User: This site combines charged helices, an exposed strand and greasy side chains, so a binder has to satisfy polar groups while covering nonpolar surface. How does a nanobody manage that on the glycosyltransferase family 2 protein from Corallococcus carmarthensis? Residues are numbered sequentially along each chain, without an antibody scheme.

Target: MSNPTPKRPRVSVVIPAFNVERYLGAALASALGQTVEDVEVVVVDDGSTDGTVAVARGQGDARVRVFENERNQGPARTRNVAIEQARGEWIAILDADDWWKQDRLERLLGNRPANDVP

Starting nanobody: QVQLQESGGGLVQTGGSLRLSCKASGRALSISTMAWSRQAPGKQREFVASILVRDGTTYYSGSVKGRFTVSRDNAKETVYLQMNDLKPEDSAVYYCAAIIIRDDRDQPLVPTYWGRGTQVTVSS

Co-folded model of the target and the binder:
């Protein structure tokens, strides 16, 4: 007998972050404001020296999970740490200095199989 | 499409060892990373260990580093988790996961696949 499949968010939005205190708030807001509500946001801070971690931890949304590298390890490893921590069926990568329109994830999920567009 | 099947779970006493296996089938050659995660009742799933298919690089969570070893047998498309010095806190359902990054310039969504899990119970 197999165990039940664990409950998973539909999408994990992964945000590798390094010295982006000025931009991260907008990125987080755009990820949390998606029309697809079944999301988690995984922020991995790569040893920032500014207020980046404070912005991430201060978001106040239970869907946000924050991890910190002990020291700067570079963007590729930081992204991969976020991917390793992700729980979602799908992973979508959002640069910490970017933002998405509110229907970004809905459009991405709708374009996957041929049967999802009317 | 990737199918994953975990095995090797069971009941073990504190300080004991178990070896978990995860066999990948289907489109397993496209897998970029194999990972182990675990979930105890009433808790969220947490990362345990991972291995990159390309070069065998491994990563571990702090709670298991030094006690657990992830490895891969490419010939059998099987990933193992050797778990030593087990503690009651390690009791959980352990899940194998596969992450598929295609060699496609525009992959805005990355799929993940999960096995059904195998129960590990560590008694005091």
């Amino acid at each position: 007998m197999s165990n039940p499949t664990p409950k998973r968010p539909r999408v994990s939005v992964v945000i590798p972050a390094f010295n982006v205190e000025r931009y991260l708030g907008a990125a987080l807001a755009s990820a949390l404001g998606q029309t697809v509500e079944d999301v988690e946001v995984v922020v991995v801070d790569d040893g920032s020296t500014d207020g980046t971690v404070a912005v991430a931890r201060g978001q106040g949304d239970a869907r946000v999970r924050v991890f910190e590298n002990e020291r700067n390890q570079g963007p590729a490893r930081t992204r991969n740490v976020a991917i390793e921590q992700a729980r979602g069926e799908w992973i979508a990568i959002l640069d910490a200095d970017d933002w998405w329109k509110q229907d970004r994830l809905e459009r991405l999920l709708g374009n996957r199989p041929a049967n999802d567009v009317p | 499409q990737v199918q994953l099947q975990e095995s090797g779970g069971g009941l073990v006493q504190t300080g004991g060892s178990l070896r978990l296996s995860c066999k990948a089938s289907g489109r397993a050659l496209s897998i970029s990373t194999m990972a182990w995660s675990r979930q105890a009742p009433g808790k969220q799933r947490e990362f345990v260990a991972s291995i990159l298919v390309r070069d065998g690089t491994t990563y571990y969570s702090g709670s298991v580093k030094g006690r657990f070893t992830v490895s891969r047998d490419n010939a059998k498309e099987t990933v193992y988790l050797q778990m030593n010095d087990l503690k009651p806190e390690d009791s959980a359902v352990y899940y194998c996961a596969a992450i598929i990054i295609r060699d496609d310039r525009d992959q805005p969504l990355v799929p993940t696949y999960w096995g059904r899990g195998t129960q590990v119970t560590v008694s005091s």

Expert: All structures and binding effects here are computed predictions, not measurements. In the starting model, the binder's CDR3 pairs with the target strand around Ile91, while CDR2 and framework residues meet the helix bearing Arg77 and Glu84 and the loop after it.

User: What does Arg102Asp do in the binder's CDR3?

Expert: Predicted binding is essentially unchanged. Neither arginine nor aspartate holds a steady contact with the target, which may be why the charge reversal goes unnoticed. The starting sequence remains the working design.

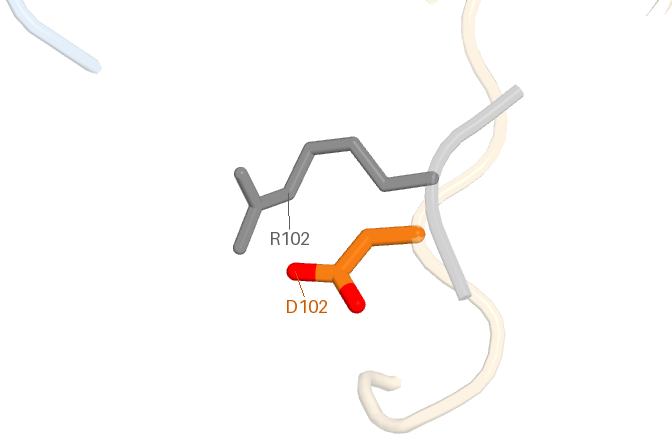
Arg102Asp, with no target residue near enough to draw; close-ups show old side chains in gray, new ones in orange and target residues in blue. Dashes in these pictures mark polar contacts in a single prediction; some don't hold up in repeat predictions, and the text doesn't count them.

User: And Tyr59Ile in CDR2?

Expert: That swap brings a predicted loss and is dropped. The tyrosine rests against the target's Arg77, whereas isoleucine only grazes Arg77 and Glu84. A broad aromatic ring probably suits arginine's long, flat-tipped side chain better than a short, branched one does.

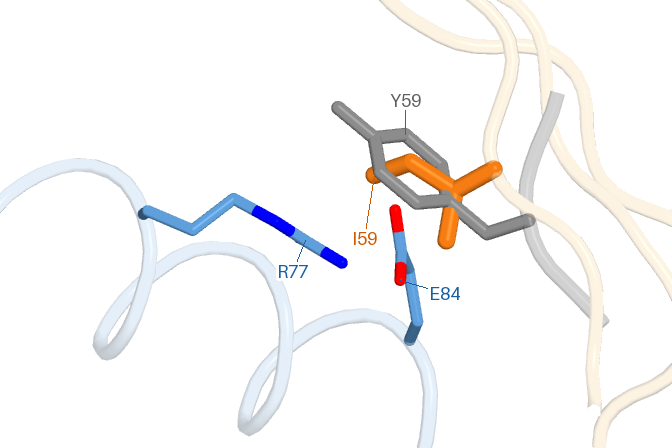
Tyr59Ile with the target's Arg77 and Glu84.

User: How about Leu109Phe in CDR3?

Expert: It is a predicted loss, so leucine stays. The binder's leucine nestles among the target's Trp90, Ala92, Leu108, Leu109 and Arg112; phenylalanine reaches Val11 but gives up Arg112. The binder's Pro108 trades its contact with target Leu108 for a backbone hydrogen bond to Ile93, and its Arg45 loses a hydrogen bond to the target's Ala86 backbone. The larger ring seems to shift the binder's seating.

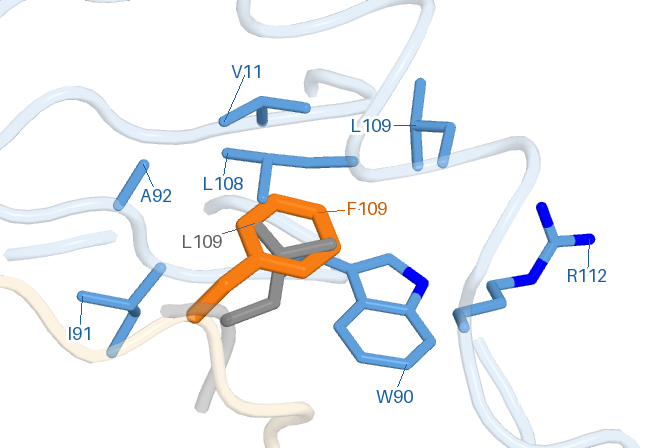
Leu109Phe with target residues including Val11, Trp90, Leu108 and Leu109.

User: What happens next door with Val110Ile?

Expert: A predicted gain makes this the working design. Isoleucine keeps valine's backbone hydrogen bond and packing with the target's Ile91, and also reaches Ile93. Both side chains branch at the beta carbon, which suits a strand, so the extra carbon plausibly covers more nonpolar surface without disturbing the pairing. Elsewhere, the binder's Tyr113 gains a hydrogen bond to the target's Asn115 backbone, while its Tyr95 and Leu109 lose touch with Pro6 and Ala92, respectively.

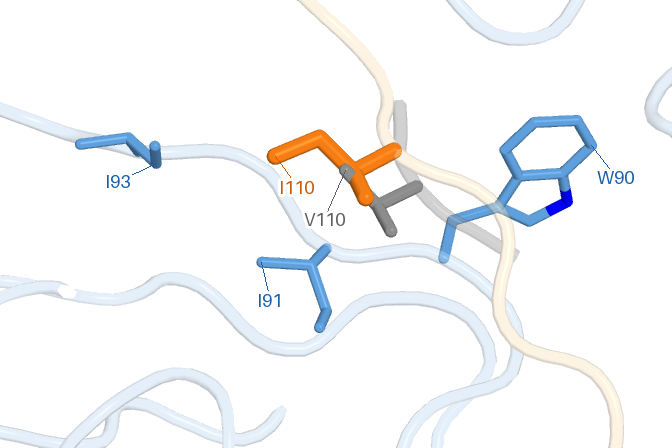
Val110Ile with the target's Trp90, Ile91 and Ile93.

User: Does Arg105Tyr in CDR3 matter?

Expert: The prediction hardly moves, and the swap is left out. Neither residue engages the target steadily. The binder's Arg102, Pro111 and Tyr113 lose contacts with Asn115 and Asp116 in the target's tail, suggesting that these contribute little.

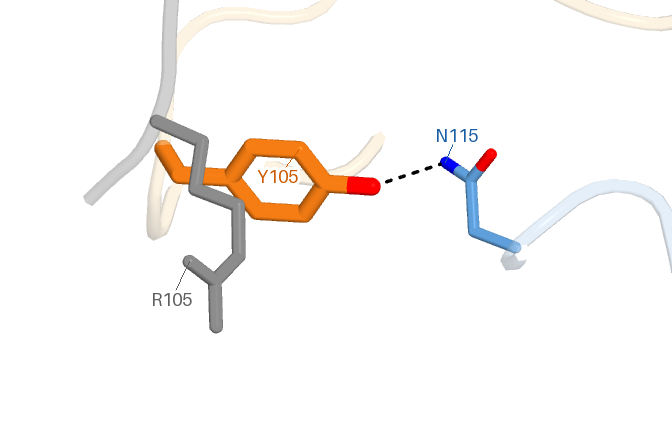
Arg105Tyr with the target's Asn115.

User: What about Leu109Val?

Expert: The predicted loss is large, and the working design stands. The binder's leucine sits against the target's Trp90, Leu108 and Leu109, but with valine no reliable binding arrangement emerges. Valine may be too short to fill this hollow, though there are no trustworthy contacts to confirm that.

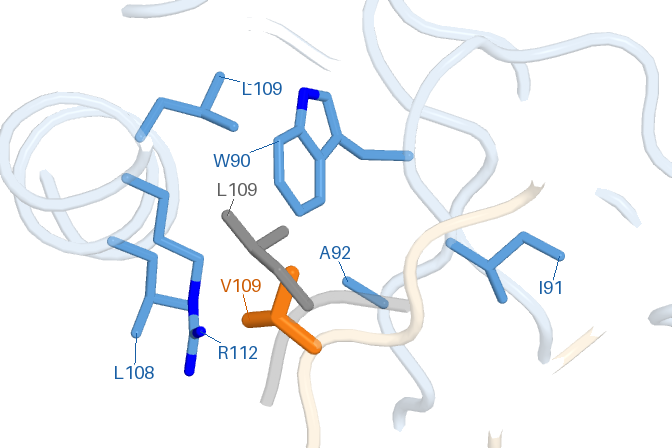
Leu109Val with target residues including Trp90, Leu108 and Leu109.

User: And Thr112Val, further along CDR3?

Expert: This gives a predicted gain and joins Ile110 in the working design. Threonine's hydrogen bonds to the backbone of the target's Gly88 and Glu89 disappear, but valine retains the backbone pairing with Glu89 and the packing against Ile91. The binder's Trp114 now lies against target Arg87 and hydrogen bonds to the Gly88 backbone, while contacts with Asn115 and Asp116 fade. A methyl in place of the hydroxyl may suit Ile91 better, with Trp114 taking over some of the polar role.

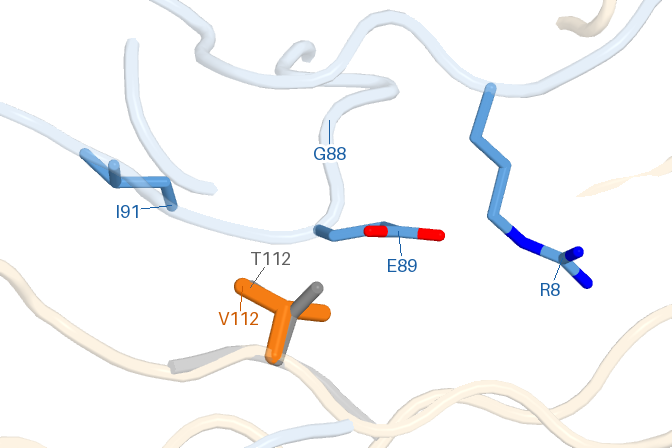
Thr112Val with the target's Arg8, Gly88, Glu89 and Ile91.

User: How does Leu109Phe fare on this background?

Expert: It is rejected with a large predicted loss. Phenylalanine keeps leucine's target partners, Trp90, Leu108 and Leu109, and adds Val11, Ala92 and Arg112. Those contacts do not explain the drop, but they show that touching more residues need not mean fitting better.

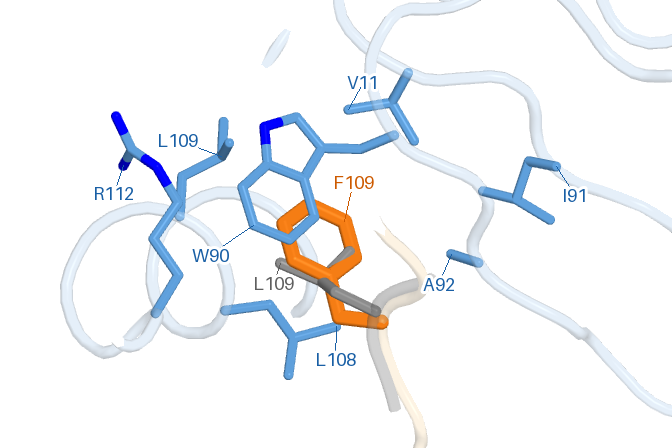
Leu109Phe with target residues including Val11, Trp90, Ala92 and Arg112.

User: What about the pair Arg105Tyr/Pro111Arg?

Expert: Together they produce a predicted loss, and neither is kept. Binder position 105 still has no steady partner. Proline at 111 leans on the target's Trp90; arginine does too, adding contact with Asp116 and a hydrogen bond to the Glu89 backbone. Since Arg105Tyr was neutral earlier, losing proline's rigidity is a reasonable suspect, but Pro111Arg is not tested alone.

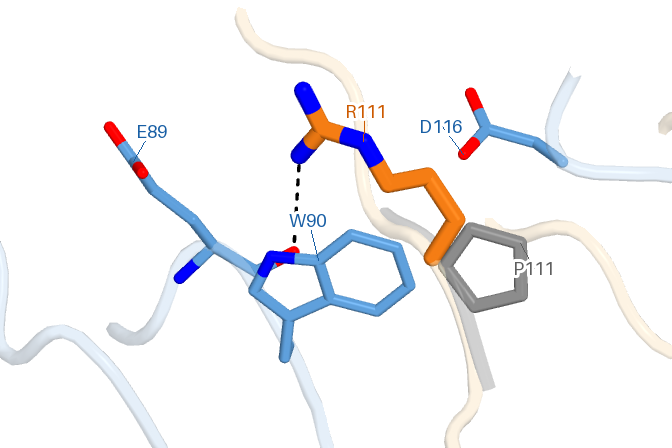
Pro111Arg with the target's Glu89, Trp90 and Asp116.

User: And Thr33Met/Arg102Asp, spanning CDR1 and CDR3?

Expert: The result is a predicted gain, and both enter the working design. Threonine had no steady contact, whereas the longer, flexible methionine lies across Asn80, Ile83 and Glu84 on the target's helix. The binder's Asp102 remains unengaged, but its neighbor Asp103 forms a salt bridge with target Arg79, and the binder's Arg45 shifts its packing from Arg87 to Pro6. Arg102Asp alone was neutral on the starting sequence, which points toward methionine, though the pair may act together.

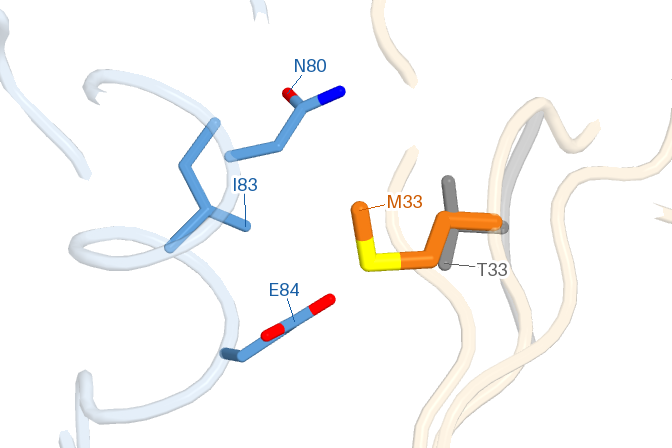
Thr33Met with the target's Asn80, Ile83 and Glu84.

User: What does Pro108Leu do in CDR3?

Expert: A predicted loss rules it out. Like proline, leucine touches the target's Leu108. The binder's Val112 picks up contact with Glu89, and its Arg45 loses Pro6. These changes explain little; proline's ring may be holding the loop in a useful shape.

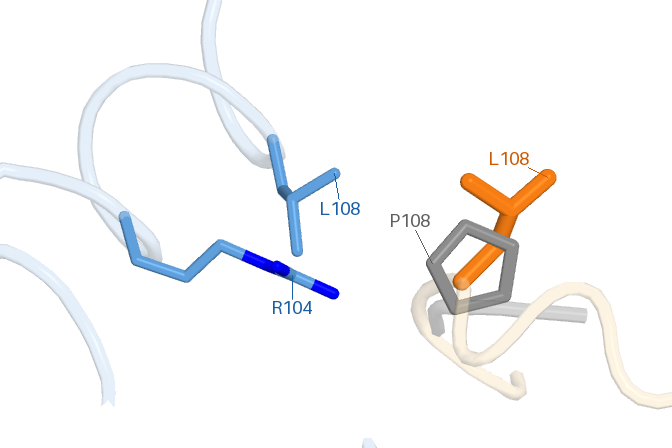
Pro108Leu with the target's Arg104 and Leu108.

User: How does Leu109Phe behave with Met33 and Asp102 present?

Expert: It shows a predicted loss here too, so leucine remains. The ring adds the target's Val11 and Ala92 to leucine's partners. The binder's Ile101 and Val112 gain contacts, but its Arg45 and Tyr95 both leave target Pro6, and its Pro108 leaves target Leu108. Accommodating the ring apparently costs packing elsewhere.

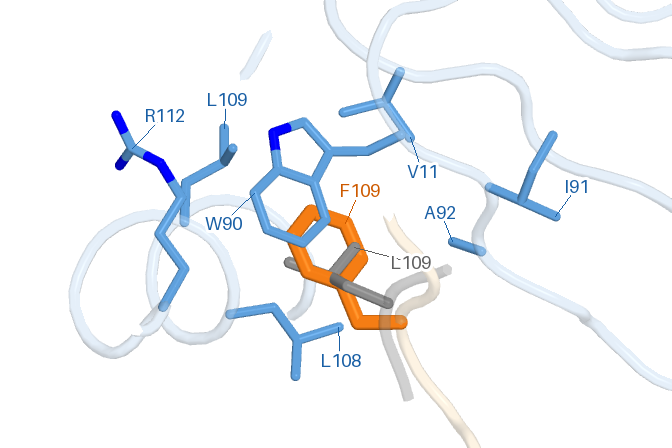
Leu109Phe with target residues including Val11, Ala92, Leu108 and Leu109.

User: What about Ser32Asn in CDR1?

Expert: Predicted binding stays about level, so the swap is not adopted. Neither small polar side chain finds a steady target partner. The binder's Arg45 loses its contact with target Pro6, at no apparent cost.

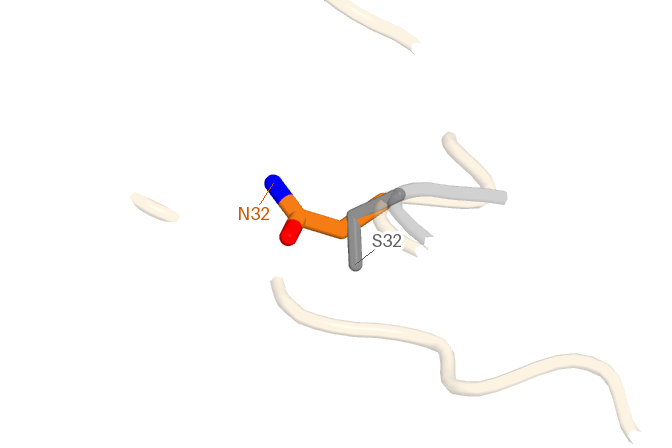
Ser32Asn, with no target residue near enough to draw.

User: And Pro108Ile?

Expert: Isoleucine yields a predicted loss, leaving proline in place. Where proline sits against the target's Leu108, isoleucine merely brushes it and Ile91, Ala92, Ile93 and Arg104. The binder's Leu109 regains Ala92, but the Asp103 salt bridge to target Arg79 and the Arg45 contact with target Pro6 vanish. Taken with the leucine result, this suggests that proline's shape matters more than nonpolar bulk.

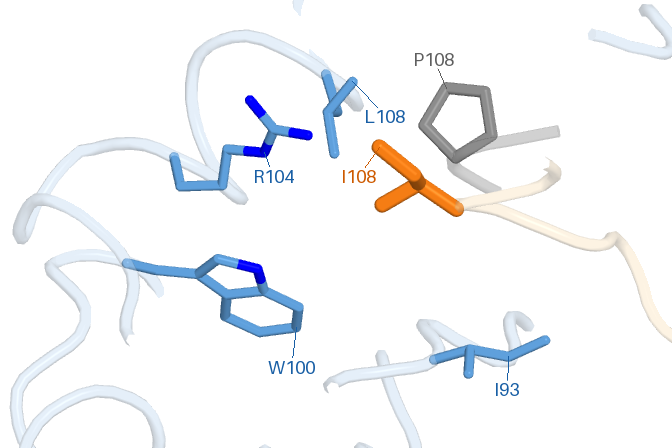
Pro108Ile with the target's Ile93, Trp100, Arg104 and Leu108.

User: What happens with Met33Lys?

Expert: The swap comes out as a predicted loss and is set aside. Lysine forms a salt bridge with the target's Glu84 but forfeits methionine's packing along Asn80, Ile83 and Glu84. The bridge between binder Asp103 and target Arg79 also breaks. An ion pair, which must compete with water, probably cannot repay those losses.

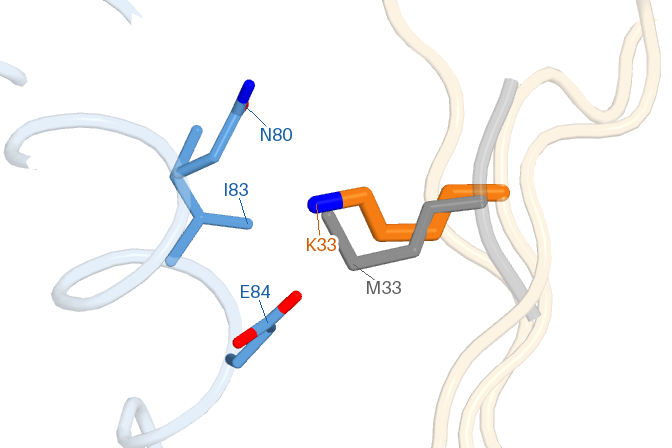
Met33Lys with the target's Asn80, Ile83 and Glu84.

User: Which design is best overall?

Expert: The one carrying Thr33Met/Arg102Asp/Val110Ile/Thr112Val, with a large predicted gain over the start and a confidently modelled interface.

Its sequence: QVQLQESGGGLVQTGGSLRLSCKASGRALSISMMAWSRQAPGKQREFVASILVRDGTTYYSGSVKGRFTVSRDNAKETVYLQMNDLKPEDSAVYYCAAIIIDDDRDQPLIPVYWGRGTQVTVSS

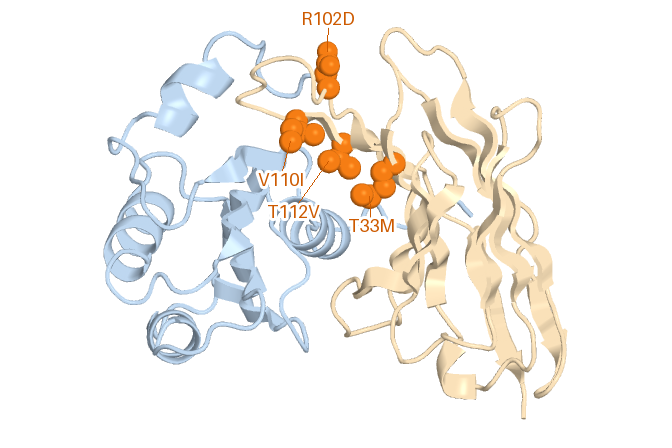
The whole final complex, with the target in pale blue, the binder in pale orange and side chains that differ from the start as orange spheres.

User: What does this target want from a binder?

Expert: The predictions favor a CDR3 that pairs its backbone with the target's Glu89 and Ile91 and presents closely fitting nonpolar side chains. On the binder, that means leucine at 109, beta-branched isoleucine at 110 and valine at 112, with proline at 108 and probably 111.

Along the target's helix, they favor an aromatic residue at binder position 59 against Arg77 and a long, uncharged one such as methionine at 33. The binder's Asp103 pairs with Arg79, its Ser50 hydrogen bonds to Glu84, and its Trp114 covers Arg8 and Arg87, though none of these is swapped directly.

Binder positions 32, 102 and 105 appear tolerant of the swaps tried. The predictions disfavor phenylalanine or valine at 109, leucine or isoleucine at 108, isoleucine at 59, and trading methionine's packing at 33 for lysine's charge.